Tuning a minibinder against a Paenibacillus BC1872 family protein

The surface in question belongs to a BC1872 family protein from an unclassified Paenibacillus. It spans a helix bearing aromatic and acidic side chains, a loop, and neighboring strands. Every structure described here is a model, and every effect on binding comes from computation rather than experiment.

The target, possibly one domain of the full protein: MIEFNSGLTNIYELTRSNLLELIDNNEILSSRSHCRRFIQHFELWPHEKQNYYIAVEVMRWIPNSPDIGYFATQDKFVSMHSFKPSECIFSAFSVYEHILIENRTSLIPCTNKGGRCWALKFDDLVIETSKTAEMAICKSSIIINYILRTKCA

The starting binder, 92 residues long: DEDEEEDEEEIRKLLRQLGEALEDYRAKAARGGLSEAKLDLLRMRIRYVALRVAQVKGLPWSDDQLGKTIANLIEAFPEDADQLRAAARALQ

Predicted starting complex, target first:
């Protein structure tokens, strides 16, 4: 049922870097618009639900059960308590690495009318902002993931 | 005072995470084989945790004056000064 192969072979994992390098500004803009309402709802979810969604839908990990953890690969199990990307920067940075586009993505502190915030950028284009880097990463990963799923369709 | 206790616990957690981020960076940088982009990711994590400590403590902080931010952290956390100096060196 769940297939794991430690030297291969999730096609998504083999092609993710190539697909990420094909993303352009128009895809970011349209996908940002498409995902806007969902991200507004996501922001209001409790952290546990946010973390689960990112683990399963963005990282593509296989849940073992809702309160135990995930199989990231055949050889790697991640407990639910060790992966909290909405509130822990180490978890968030593993999500950032998952969606990293070399030389094009950056995480920048910023200031807006609500005070200091964090923005994840693609070239000169802001993907998402939030009061924490963790949430800026999570919200941006939803948009990038949508693009990746569209390219794999 | 419950808010102050929560902030101090968060700061202790963040200072532990800073040490972990530094050890990870140093080990991987010493081993070699990582691209500059991957090394920058590790530095960005160190940078973020240091800025977050300053933010929670209520110290002045700024990404474009990171050296001054870390100097303020050293004054506020003298028991962590060696770690904070190591962070400054990693981020240069």
């Amino acid at each position: 049922m769940i297939e794991f192969n430690s030297g291969l072979t999730n096609i998504y994992e083999l092609t993710r870097s190539n697909l990420l390098e094909l993303i352009d500004n128009n895809e970011i803009l349209s996908s940002r618009s498409h995902c806007r309402r969902f991200i507004q709802h996501f922001e209001l979810w409790p952290h546990e639900k946010q973390n689960y969604y990112i683990a399963v839908e963005v990282m593509r990990w296989i849940p073992n059960s809702p309160d135990i953890g995930y199989f990231a690969t055949q050889d790697k199990f991640v407990s639910m308590h060790s992966f909290k990307p909405s509130e822990c920067i180490f978890s968030a940075f593993s999500v950032y690495e998952h969606i990293l586009i070399e030389n094009r993505t950056s995480l920048i502190p910023c200031t807006n009318k609500g005070g200091r915030c964090w923005a994840l950028k693609f070239d000169d284009l802001v993907i998402e902002t939030s009061k924490t880097a963790e949430m800026a990463i999570c919200k941006s990963s939803i948009i990038i993931n949508y693009i990746l799923r569209t390219k794999c369709a | 005072d419950e808010d102050e206790e929560e902030d101090e616990e968060e700061i202790r957690k963040l200072l532990r995470q800073l040490g972990e981020a530094l050890e990870d960076y140093r080990a991987k940088a010493a081993r070699g084989g990582l691209s500059e982009a991957k090394l920058d990711l590790l530095r960005m994590r160190i940078r973020y945790v240091a800025l977050r400590v300053a933010q929670v403590k209520g110290l002045p902080w700024s990404d474009d004056q990171l050296g001054k931010t870390i100097a303020n952290l050293i004054e506020a956390f003298p028991e962590d000064a060696d770690q904070l100096r190591a962070a400054a060196r990693a981020l240069q």

Each mutant is built on and compared with the template, meaning the best design so far. Mutations are always in the binder. The starting template has no dependable docking position, so its contacts cannot be assigned.

The first mutant combines Arg45→Leu and Asp63→Lys, and the predicted effect on affinity is detrimental. Helix 2 trades a positive charge for a hydrophobic group, while a loop residue reverses its charge. Neither design docks convincingly, so contacts offer no explanation.

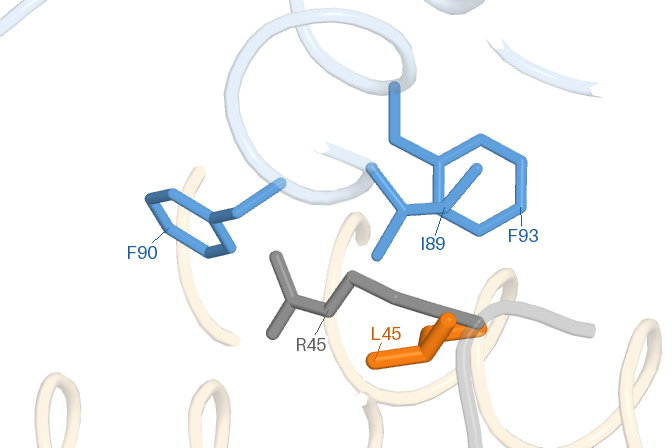
Arg45→Leu near target Ile89, Phe90 and Phe93, with the old side chain gray, the new one orange and the target's residues blue, as in all close-ups. Each close-up shows one of several predicted models, with close polar atoms joined by dashes; the text counts only contacts that most of the models share.

Leu41→Pro with Leu51→Tyr makes predicted binding weaker. Both lie in helix 2, and the placement remains uncertain. Proline lacks the backbone NH that a helix uses for hydrogen bonding, so it may disturb the fold, though the bulkier tyrosine could also be responsible.

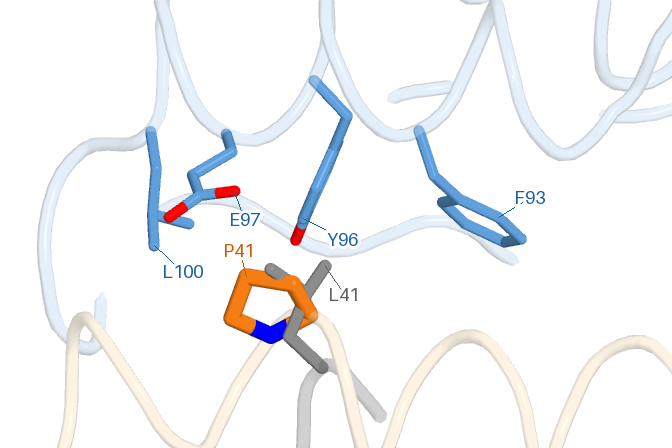
Leu41→Pro near target Phe93, Tyr96, Glu97 and Leu100.

The sequence containing Arg45→Ser and Tyr48→Val is expected to bind the target more loosely. There is still no reliable complex to inspect. Both mutations shorten side chains on helix 2, perhaps leaving less surface to bury.

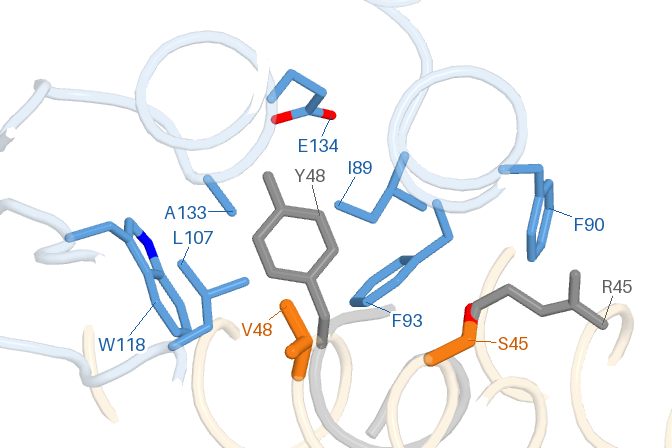
Arg45→Ser and Tyr48→Val near target Ile89, Phe90, Phe93 and Trp118.

When Lys38→Thr and Tyr48→Glu enter the template, modelled binding declines. Helix 2 loses a positive charge and swaps an aromatic ring for a negative charge. The docking stays too uncertain to say which matters.

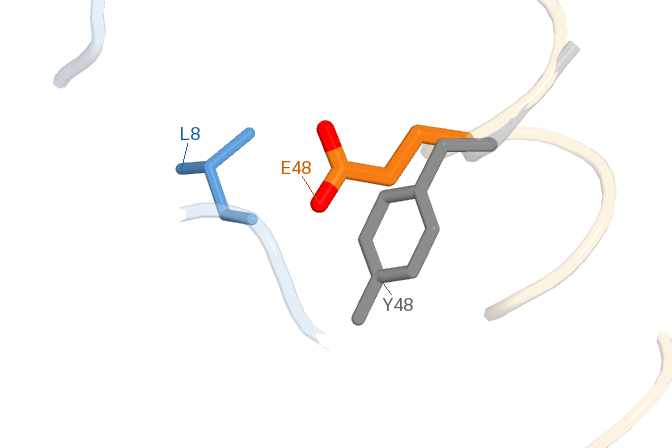
Tyr48→Glu near target Leu8, with the old binder superimposed on the new pose.

Introduce Gln17→Arg and Tyr48→Phe, and the prediction is a decline in binding. The first adds a charge to helix 1, and the second keeps the ring at 48 but removes its hydroxyl. No trustworthy contacts emerge.

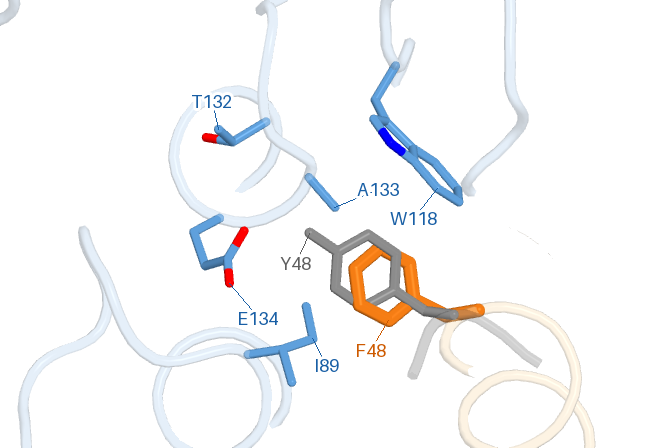
Tyr48→Phe near target Ile89, Trp118 and Ala133.

Judged against the template, the mutant with Ala37→Glu and Tyr48→Phe has a looser computed hold on the target. Here the phenylalanine comes with an added acid in helix 2, and the binder again finds no clear position.

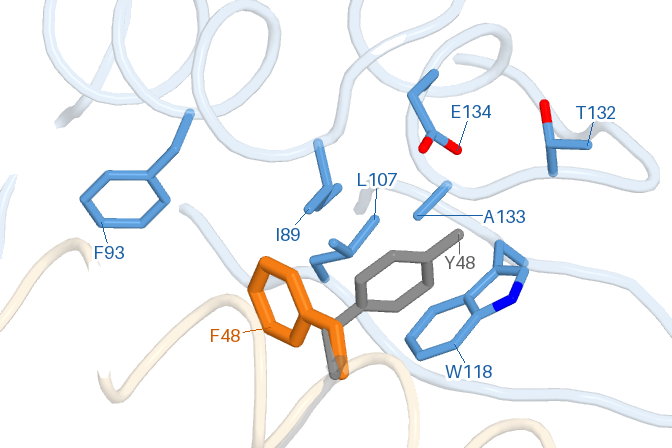
Tyr48→Phe near target Phe93, Leu107 and Trp118.

For Tyr48→Phe with Asp63→Ala, the expected effect on affinity is detrimental. Trimming the loop's acid to a methyl group, alongside the lost hydroxyl, leaves the docking unresolved.

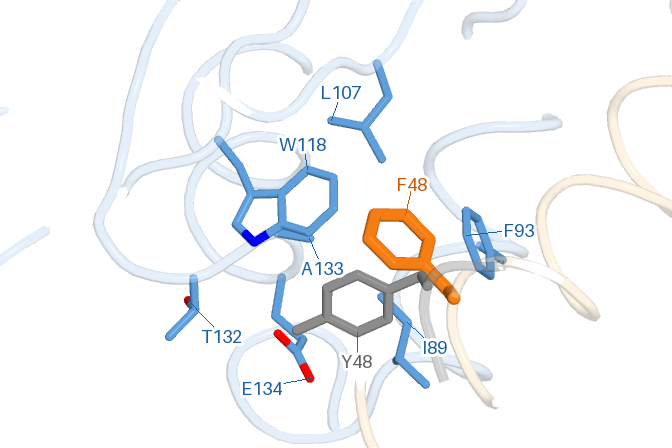
Tyr48→Phe near target Ile89, Phe93, Trp118 and Glu134.

Tyr48→Phe with Leu51→Ala makes modelled binding weaker. This removes hydrophobic bulk one helical turn from 48, and the placement is still unreliable. Phe48 has now fared worse with four different partners, which suggests that the hydroxyl is useful, although it is never removed alone.

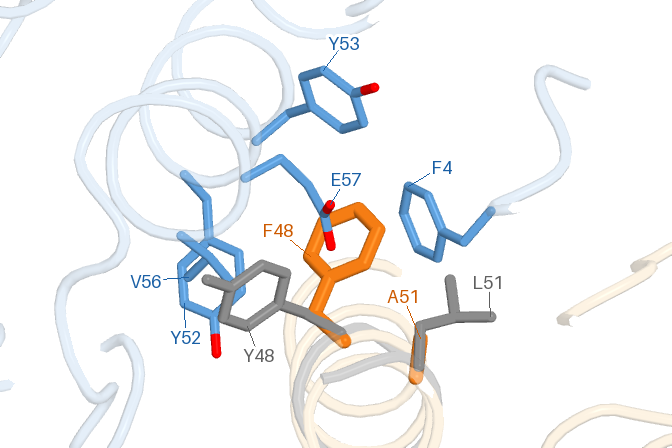
Tyr48→Phe and Leu51→Ala near target Phe4, Tyr52 and Tyr53, with the old binder overlaid on the new pose.

The sequence containing Ala21→Ser and Trp61→Phe is predicted to bind about as tightly as the template. A hydroxyl in helix 1 and a smaller ring in the loop yield no settled complex, and neither is kept.

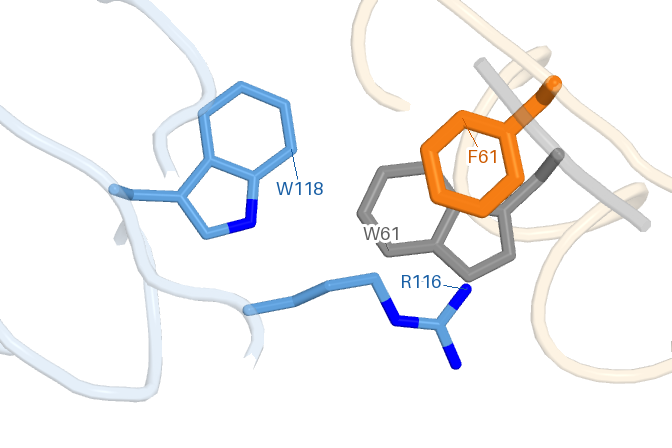
Trp61→Phe near target Arg116 and Trp118.

When Leu41→Tyr and Tyr48→Gln are introduced, computed binding declines. Helix 2 gains a ring at one position and loses one at another, with no dependable contacts to interpret. The starting design remains the template.

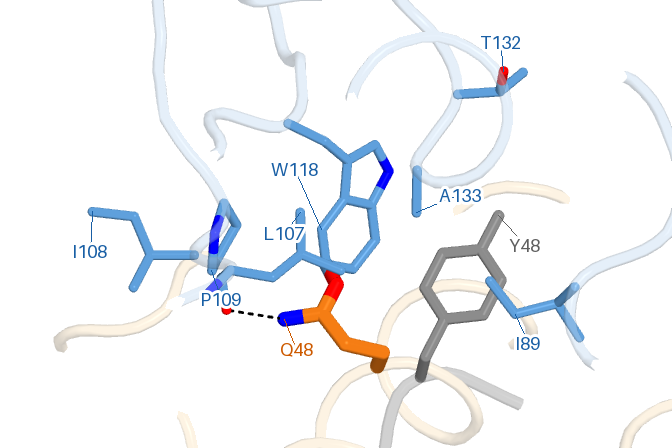
Tyr48→Gln near target Ile89, Leu107, Pro109 and Trp118.

Introduce Leu41→Ile and Met44→Lys, and what you get is a predicted improvement in binding. The binder now takes up a credible position. Ile41 rests against target Glu97 and Leu100, while Lys44, a turn along helix 2, just grazes target Phe93 and Tyr96. A branched hydrophobic group may fit this helix well, and lysine may suit its acidic surroundings, but their contributions cannot be separated. Both mutations pass into the new template.

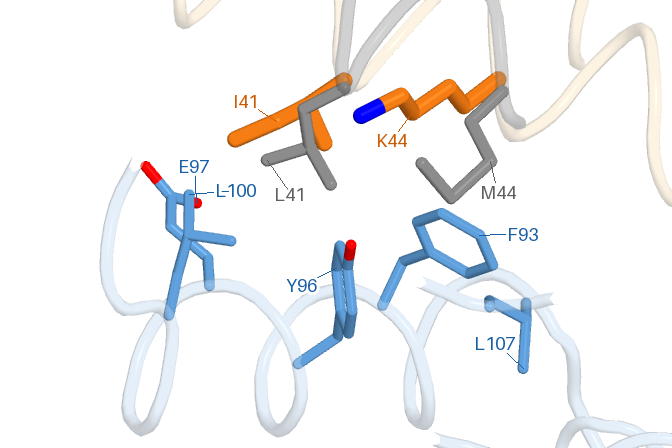
Leu41→Ile and Met44→Lys near target Phe93, Tyr96, Glu97 and Leu100.

Against that template, the mutant with Arg45→Met and Trp61→His has a far firmer predicted hold. Met45 lies against target Phe90 and Phe93, as the arginine did, and His61 in the loop keeps tryptophan's contact with target Pro109. Nearby, binder Asp40 and Ile41 reach target Glu102 and Lys44 settles onto Phe93, while binder Lys38 leaves Glu97.

Methionine plausibly suits the two phenylalanines because it is flexible and brings no charge to bury. Hydrophobicity alone is no guarantee, since Leu45 fared worse in an earlier pairing, and His61 may share the credit. Both mutations are carried forward.

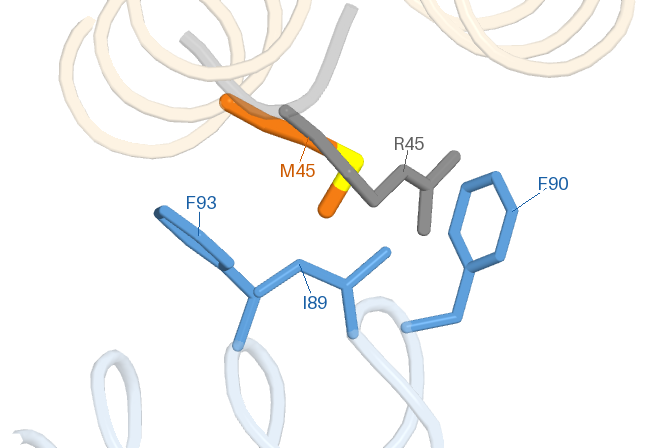
Arg45→Met near target Ile89, Phe90 and Phe93.

For Leu51→Tyr with Asp63→Ser, the predicted effect on affinity is strongly detrimental. Leu51 sits against target Trp118, whereas Tyr51 meets Pro109 instead. Asp63 touches target Ile108, but the shorter serine has no lasting contact. The binder shifts, and His61 loses Pro109. The larger ring may crowd the strands, or the loop may lose a useful foothold. The template is unchanged.

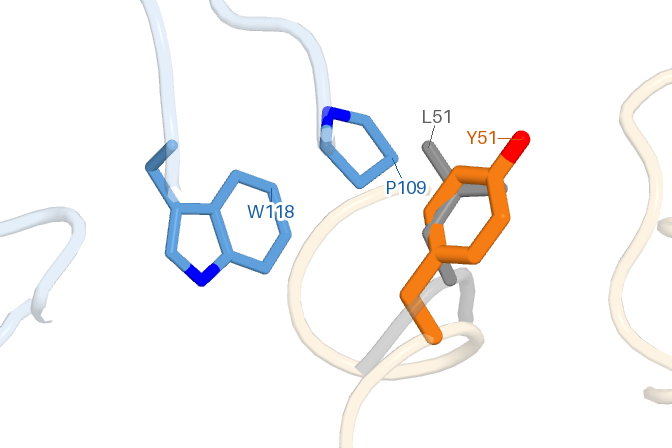
Leu51→Tyr near target Pro109 and Trp118.

Lys44→Met with Met45→Arg makes expected binding much weaker. In the template, Lys44 lies along target Phe93, Tyr96 and Glu102 and hydrogen bonds to the backbone of Glu102 and Thr105, while Met45 covers Phe90 and Phe93. With both starting residues restored, the binder no longer docks reliably.

Methionine cannot donate lysine's hydrogen bonds, and arginine returns a charge to the aromatic patch. An earlier template docked with Arg45, so losing Lys44 may be the greater problem, though that template also differed at 61. The mutant is set aside.

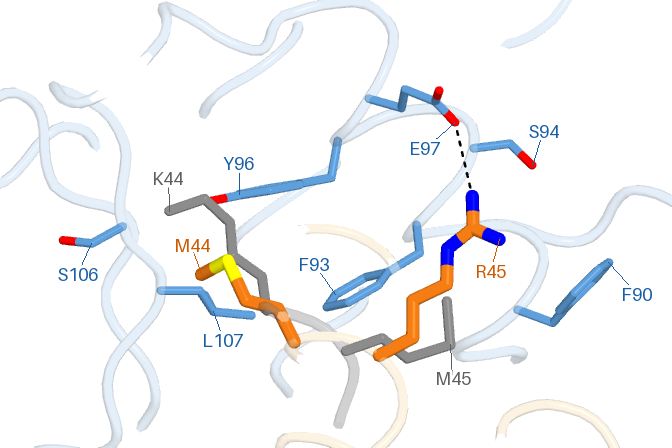
Lys44→Met and Met45→Arg near target Phe90, Phe93, Tyr96 and Glu97.

The sequence containing Arg52→Met and His61→Asp is modelled to bind far more loosely. Met52 in helix 2 keeps arginine's contact with target Trp118, but Asp61 loses the contact with Pro109. The binder moves: Asp40 and Ile41 leave target Glu102, and Ile41 also leaves Tyr96. It gains salt bridges from Asp7 to target Arg116 and from Lys44 to Glu97, and Ala21 meets Phe90, yet these evidently do not compensate. Losing the ring at 61 or the polar tip at 52 could be the cause, and neither mutation is kept.

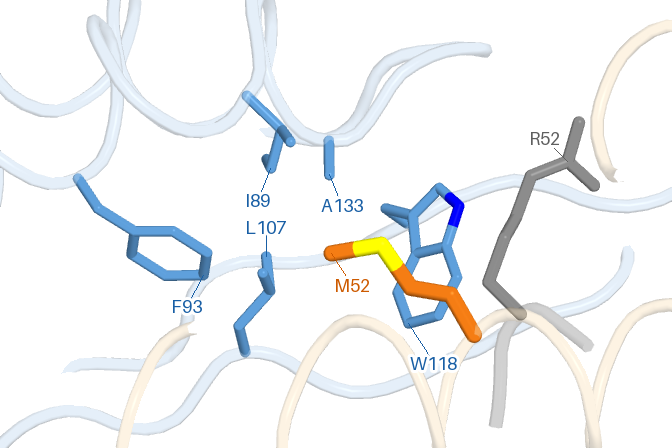
Arg52→Met near target Phe93, Leu107 and Trp118.

When Leu15→Phe and Asp40→Asn enter the template, predicted binding improves. Position 15 in helix 1 has no lasting target contact before or after, so any effect there is probably indirect. Asp40 in helix 2 lies against target Glu102, while Asn40 lies against Glu97. A neutral amide may relieve repulsion between acids, although the pair does not isolate that effect.

The binder shifts as well. Asp7 forms a salt bridge with target Arg116, Ala21 replaces Gln17 against Phe90, and Ile41 moves from Tyr96 and Glu102 to Phe93. Some of these contacts also appeared in the previous mutant, so they cannot explain the gain by themselves. Both mutations are kept.

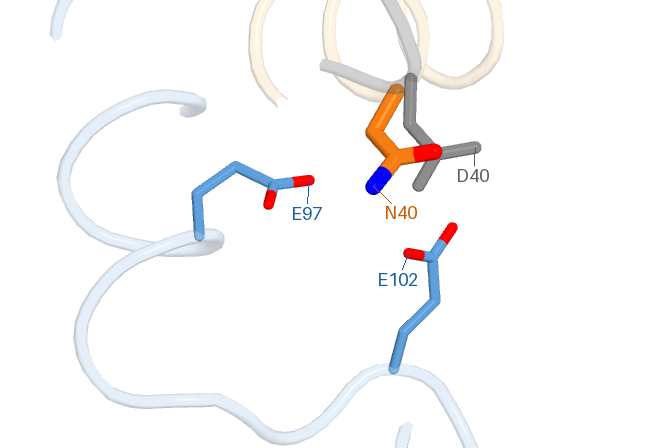
Asp40→Asn near target Glu97 and Glu102, with the old binder superimposed on the new pose.

This mutant is the best overall, with a confidently modelled interface and far better predicted binding than the start. It carries Leu15→Phe, Asp40→Asn, Leu41→Ile, Met44→Lys, Arg45→Met and Trp61→His.

The final sequence: DEDEEEDEEEIRKLFRQLGEALEDYRAKAARGGLSEAKLNILRKMIRYVALRVAQVKGLPHSDDQLGKTIANLIEAFPEDADQLRAAARALQ

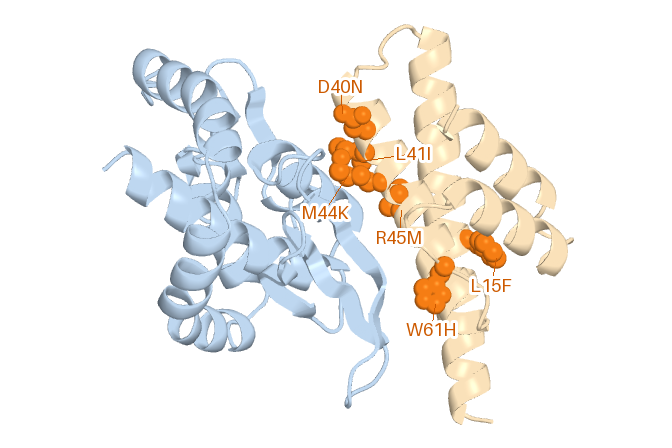
The final complex, with the target pale blue, the binder pale orange and side chains that differ from the start as orange spheres.

The predictions favor a binder whose helix 2 carries most of the interface. Against the target's helix, they favor uncharged, hydrophobic side chains: Ile41 on Phe93 and Ser94, and Met45 on Ile89, Phe90 and Phe93, supported by Ala21 from helix 1 on Phe90. Position 44 suits a long, positive side chain, with lysine lying along target Phe93 and Tyr96 and forming salt bridges to Glu97 and Glu102. Beside those acids, position 40 appears better neutral.

Binder Tyr48 links the target's helix and strands, touching Ile89, Phe93, Trp118 and Ala133. Every mutant replacing it fared worse, though always with a second mutation and without reliable docking. Along the strands, Leu51 meets target Pro109, and Val56 meets Arg116. Long polar side chains add hydrogen bonds: Arg52 lies on Trp118 and bonds to the Cys117 backbone, while Gln55 bonds to Thr111 and the Cys110 backbone. Binder Asp7 pairs with target Arg116, and Asp63 rests on Ile108.

The predictions argue against proline in helix 2, replacing Tyr48 or Asp63, tyrosine or alanine at 51, restoring Met44 with Arg45, and combining Met52 with Asp61. Because all of these were tried in pairs, they are cautions rather than rules for single positions.